Tuning a minibinder against the thioredoxin domain of a yeast glycosyltransferase subunit

The surface this binder covers is a patchwork of loops and short stretches of helix, with hydrophobic side chains, exposed backbone and a few charges. It belongs to the thioredoxin domain of dolichyl-diphosphooligosaccharide--protein glycosyltransferase subunit 3 from Saccharomyces cerevisiae.

The target sequence: LKLANKSPKKIIPLKDSSFENILAPPHENAYIVALFTATAPEIGCSLCLELESEYDTIVASWFDDHPDAKSSNSDTSIFFTKVNLEDPSKTIPKAFQFFQLNNVPRLFIFKPNSPSILDHSVISISTDTGSERMKQIIQAIKQ

The starting binder, 65 residues long: SEEEERLEREWEKELRPIFKKFREKNDGRTVDMALFNKTYVPIDKVGRKYEKKLAKARAREAAAQ

Computed backbone of the complex, before any changes:
Amino acid sequence: LKLANKSPKKIIPLKDSSFENILAPPHENAYIVALFTATAPEIGCSLCLELESEYDTIVASWFDDHPDAKSSNSDTSIFFTKVNLEDPSKTIPKAFQFFQLNNVPRLFIFKPNSPSILDHSVISISTDTGSERMKQIIQAIKQ
Amino acid sequence: SEEEERLEREWEKELRPIFKKFREKNDGRTVDMALFNKTYVPIDKVGRKYEKKLAKARAREAAAQ
């Protein structure tokens, strides 16, 4: 998506009005990675805060290697998105309920031609170490 | 306005113990969404209270112009 290439960090923020349209198949030749997180300080999610910078780093590194947003598998692109619970006093992102999240943070991968938006893959997020967590996430995205 | 700012401060003050209780029950590494959804019931109730108060304050300010 062109918007990802123009973003300062190349991460597309998903809004309540657009997340379903963006994530729903078909999105021809594009994998979409979505981070569901809650960085509002009153929530106290320490893993969310650690992953925030790690996700930024992973995305920046990916686009340094792929300036046109295409994967190493020739014609397939990868786009990175985020849904963040930024102000829990006023709103909760609708995507949290839509995907019936049990906990946050979560990482999903949406395939271009899956049968539905609910047929997504989950990237495991280790709670133990930041460097190992980033390696696991990068390996999952590359495959 | 000063009235709106006062209401925003009162809103935050009323929410503070609710969030504190959530953080005490939650692990602190991740967010337990079942626990948070239960916690959101009183958060939402406080929010509706203050949104009504803010709407009245904004209407009074508009009428005074």

The binder had two helices joined by a loop. Its first helix lay against target E42, I43 and P88 through K90. Its loop made backbone hydrogen bonds to target S46, L47 and V104, and its second helix covered a hydrophobic patch including target L85, I92 and F96.

All structures and effects on binding here are a model's predictions, not measurements. Each candidate was made from the best design so far, the parent, and compared with it.

The first candidate, F19H with V31F, seemed to hurt predicted binding. In the parent, F19 on the first helix touched target E42 and P88, while V31 in the loop sat against target C45 and V104. The mutant could not be placed reliably on the target, so neither mutation could be singled out, and both were dropped.

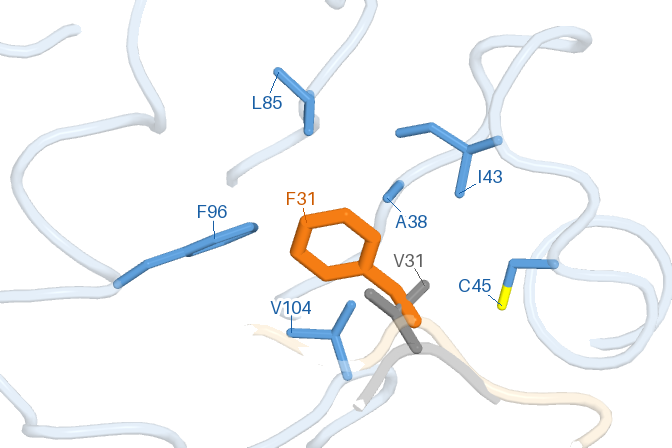
Binder V31F near target C45, F96 and V104, with the old side chain in gray, the new one in orange and target residues in blue. Dashes in these pictures mark polar contacts in a single prediction; the text goes by what most predictions agree on, which may be fewer bonds.

Introducing K13A, K25E and Y40F raised the predicted affinity. Positions 13 and 25 on the first helix had no lasting contact before or after. On the second helix, Y40 had touched only target I92, whereas F40 also reached K90 and T91. Losing the hydroxyl may have let the ring settle against that loop, though this mutation was not tested alone. All three were carried forward.

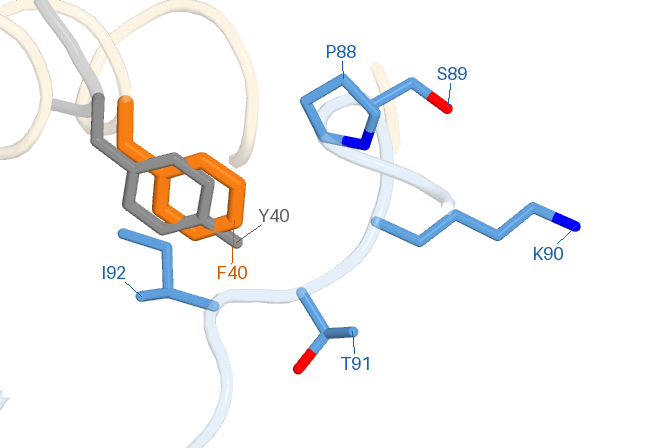
Binder Y40F beside target K90, T91 and I92.

I'd call F19W with V31H a heavy loser for predicted binding. The parent's F19 contacts with target E42 and P88, and its V31 contact with target C45, gave way to an uncertain placement. A bulkier ring at 19 or a polar one at 31 could have been responsible. The parent stayed.

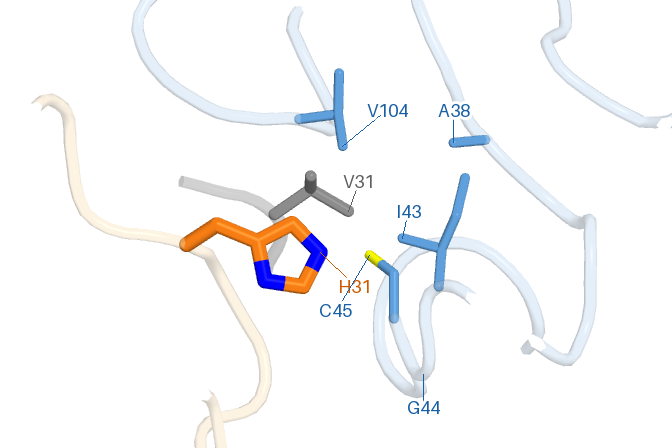
Binder V31H near target I43, C45 and V104.

With E8L and V31M, the binder was expected to bind less strongly. Position 8 on the first helix made no stable contact either way. M31 kept the backbone bond to target V104 and traded C45 for packing against A38, I43, L85, F96 and V104, while binder W11 lost target K90. Wider contact did not make a better candidate, and the pair was discarded.

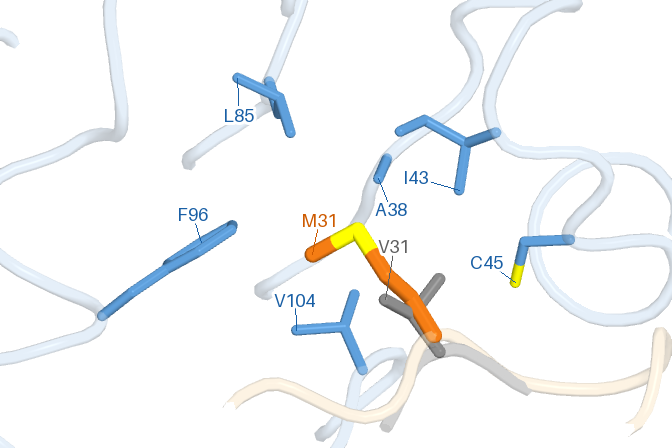
Binder V31M among target A38, I43, L85, F96 and V104.

In this binder, T30W with M33T sharply reduced modelled binding. Loop residue T30 had rested on target P105, and M33, early in the second helix, had stretched across target F96 and L101 through V104. No dependable complex emerged. Short, polar threonine may be a poor substitute for methionine, but tryptophan's bulk could also be to blame.

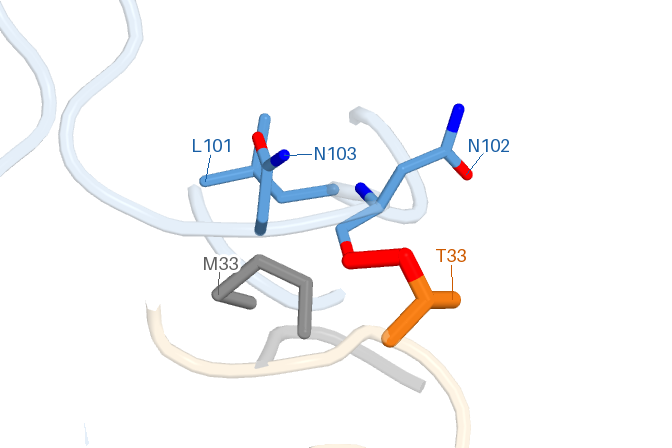
Binder M33T near target L101, N102 and N103, with the old binder laid onto the new pose.

The predicted verdict on F36I with F40Y was little change. On the second helix, I36 kept target I92 but lost the ring's contacts with I43, L85 and P88. Y40 gave up target K90 and T91, picked up L85 and hydrogen-bonded to the backbone of P88, perhaps compensating for its smaller neighbor. The parent was retained.

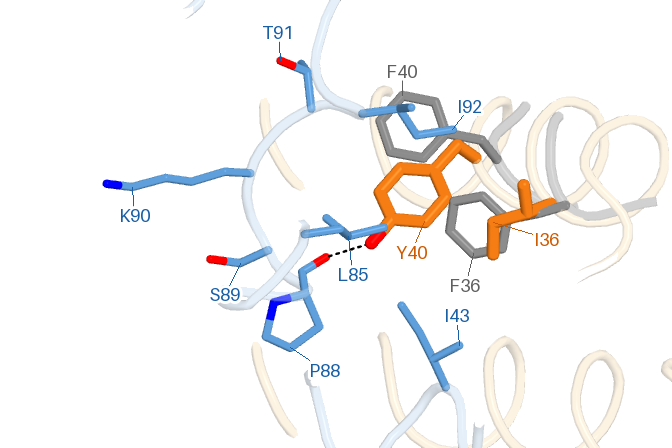
Binder F36I and F40Y near target L85, P88 and I92.

Together, R29G, F40Y and P42D appeared to weaken computed binding. In the loop, R29 had packed against target L47, hydrogen-bonded to S46 and formed a salt bridge with E50. Glycine offered only backbone bonds, and neighboring G28 lost its bonds to target S46. Y40 bonded to the backbone of target K90, while position 42 on the second helix stayed out of contact. The loop's losses were a plausible cause, but not an isolated one.

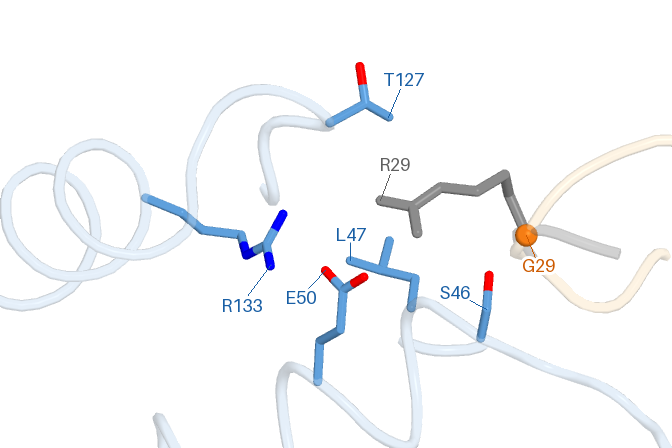
Binder R29G beside target S46, L47 and E50.

Introducing R29Y and M33N greatly lowered the predicted affinity. This removed both the arginine that paired with target E50 and the methionine that covered target F96 and L101, and left no trustworthy pose. A second large loss with a small polar residue at 33 suggested that this site favors a hydrophobic side chain.

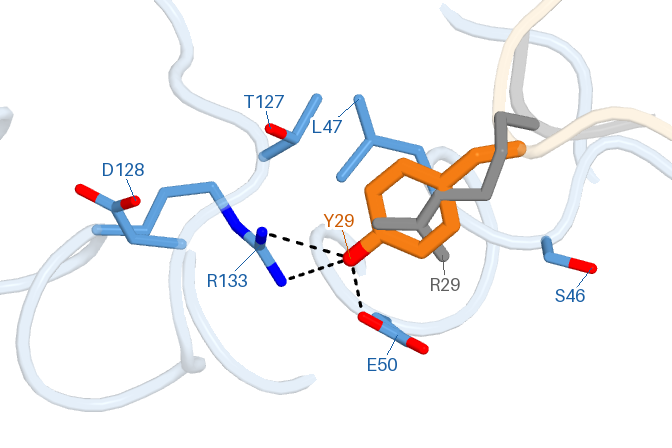
Binder R29Y near target L47, E50 and R133.

I'd rate E8L, W11Y and V31A a losing combination in the prediction. L8 again found no partner. On the first helix, W11 had leaned on target K90, but Y11 only grazed S89. A31 kept valine's contact with target C45 and backbone bond to V104, while binder M33 lost target L101. Smaller side chains may have loosened the fit, and the parent stood.

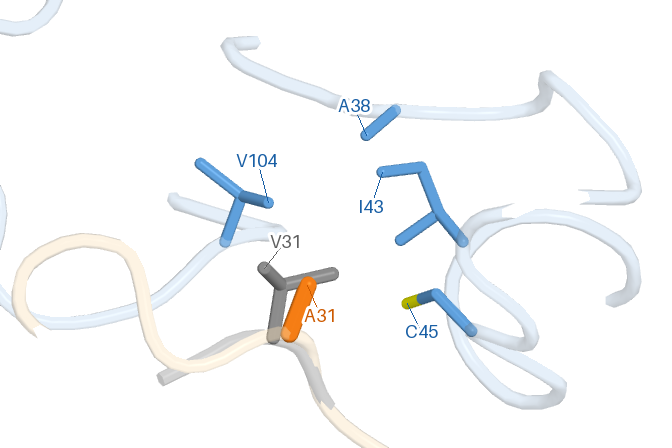
Binder V31A near target C45 and V104.

Given E4I and D27G, the binder was predicted to bind more strongly. Neither position 4 on the first helix nor position 27 in the loop held a contact before or after, so contacts do not explain the gain. Glycine might make the loop's turn easier to adopt. This candidate became the parent.

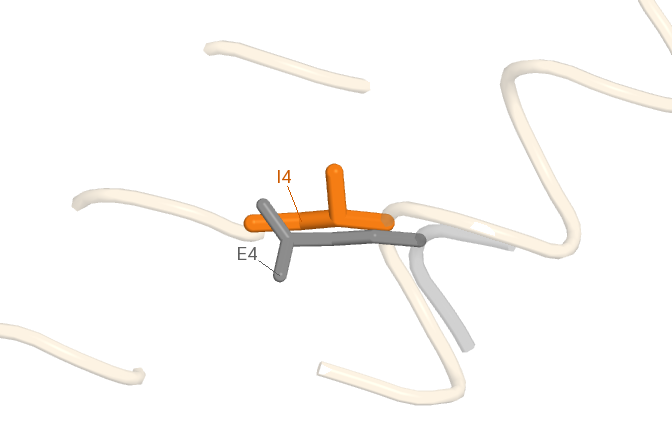
Binder E4I, with no target residue close enough to draw.

In this parent, V31F with N37Q cut predicted binding severely. F31 kept valine's contacts with target I43 and C45 and added packing against A38, L85, F96 and V104. Position 37 on the second helix only brushed the target either way. Meanwhile binder W11, L15 and M33 lost target K90, S89 and N103, respectively. The rigid ring may have fitted only by shifting the rest of the binder.

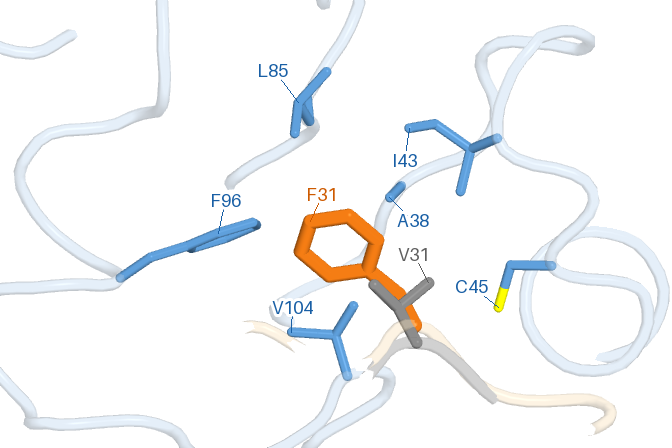
Binder V31F among target A38, I43, L85 and F96.

The computed verdict on R23K with R29Q was weaker binding. On the first helix, K23 kept target I43 and G44 but lost arginine's packing and hydrogen bond with E42. Q29 held the backbone bonds to target S46 and L47 but lost the side-chain contacts, including the E50 salt bridge. Either loss could have mattered, and both arginines stayed.

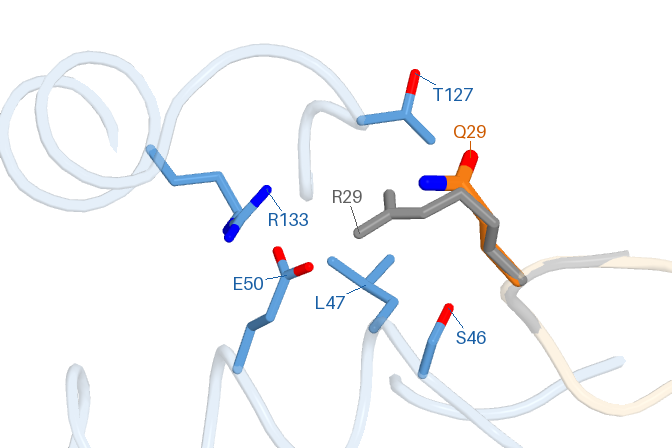
Binder R29Q beside target S46, L47 and E50.

V31M with G47R seemed to help modelled binding. M31 left target C45 and packed against I43, L85 and V104, keeping its backbone bond. On the second helix, R47 reached target K90, where glycine had made no contact. Since V31M had lost alongside E8L, the gain may have come from R47 or from methionine's new context. Both mutations were carried forward.

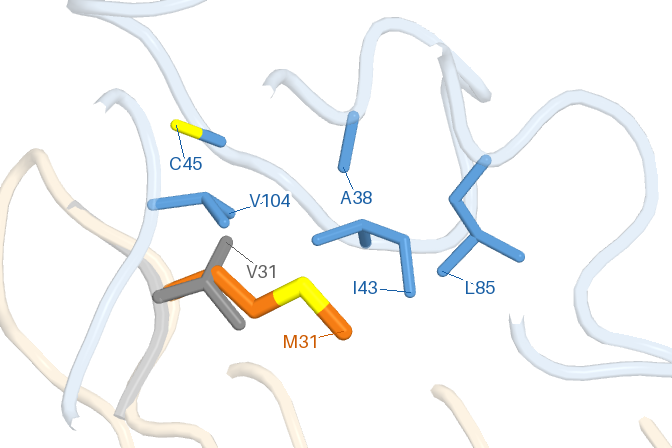
Binder V31M near target I43, L85 and V104.

Introducing R29G and K53E left the predicted affinity about the same. G29 lost the salt bridge to target E50 but kept backbone bonds to S46 and L47, and binder T30 gained a hydrogen bond to target N103. Position 53 on the second helix remained out of contact. Removing a positive charge near target R133 may have offset the loss, although the earlier R29G candidate had that relief too and fared worse. The parent was kept.

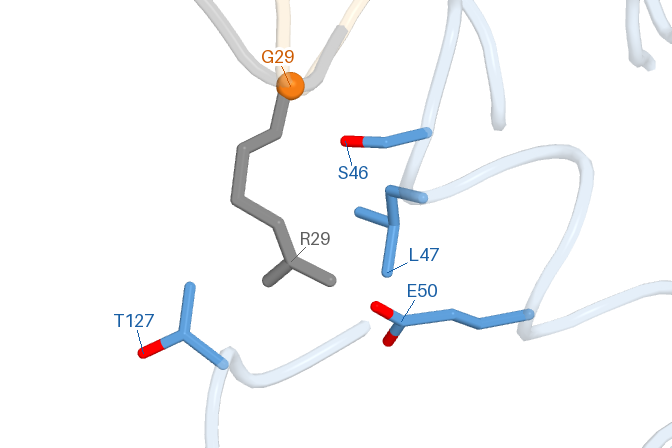
Binder R29G near target S46, L47, E50 and T127.

I'd call M31F with A34S a major loss for predicted binding. F31 added target A38, C45 and F96 to methionine's contacts, while binder M33 again lost target N103. Position 34 on the second helix only skimmed target N102 in both forms. Every candidate with F31 had lost, making the ring the likelier culprit.

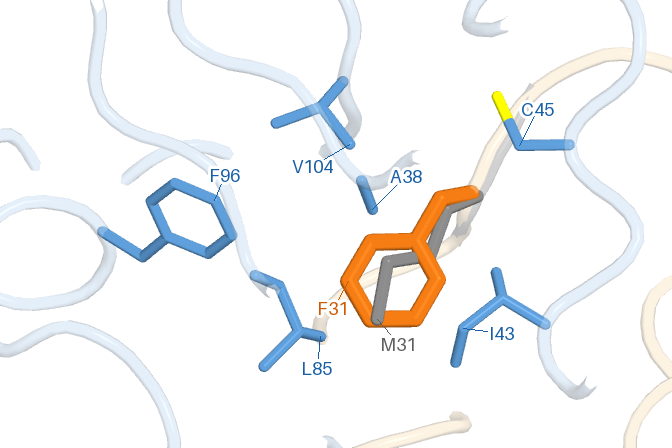
Binder M31F among target A38, C45, L85 and F96.

The best design carried E4I, K13A, K25E, D27G, V31M, Y40F and G47R. It was predicted to bind far better than the start, with moderate confidence in the modelled interface.

Its sequence: SEEIERLEREWEAELRPIFKKFREENGGRTMDMALFNKTFVPIDKVRRKYEKKLAKARAREAAAQ

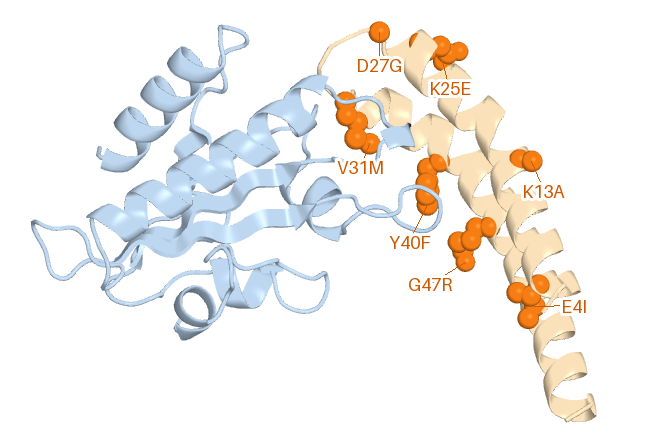
The whole final complex, with the target in pale blue, the binder in pale orange and side chains that differ from the start as orange spheres.

For this target, the predictions favor a binder whose backbone at positions 29, 31 and 33 hydrogen-bonds to target S46, L47, V104 and N102. Binder position 31 suits a medium-sized hydrophobic side chain, valine or methionine depending on context, and position 33 suits a methionine lying across target F96 and L101. Arginine at 29 can pair with target E50, though glycine was tolerated in one setting.

On the binder's helices, the favored arrangement has W11, L15, F19 and F22 providing hydrophobic packing, R23 bonding to the backbone of target E42, and R47 reaching target K90. Phenylalanines at 36 and 40 cover target I92, and an isoleucine and tyrosine pair did about as well.

The predictions argue against rings or alanine at binder position 31, small polar residues at 33, histidine or tryptophan at 19, and replacing R23 and R29 together. Because mutations always came in groups, these are inferences, and the best supported is to keep rings out of position 31, however much of the target they touch.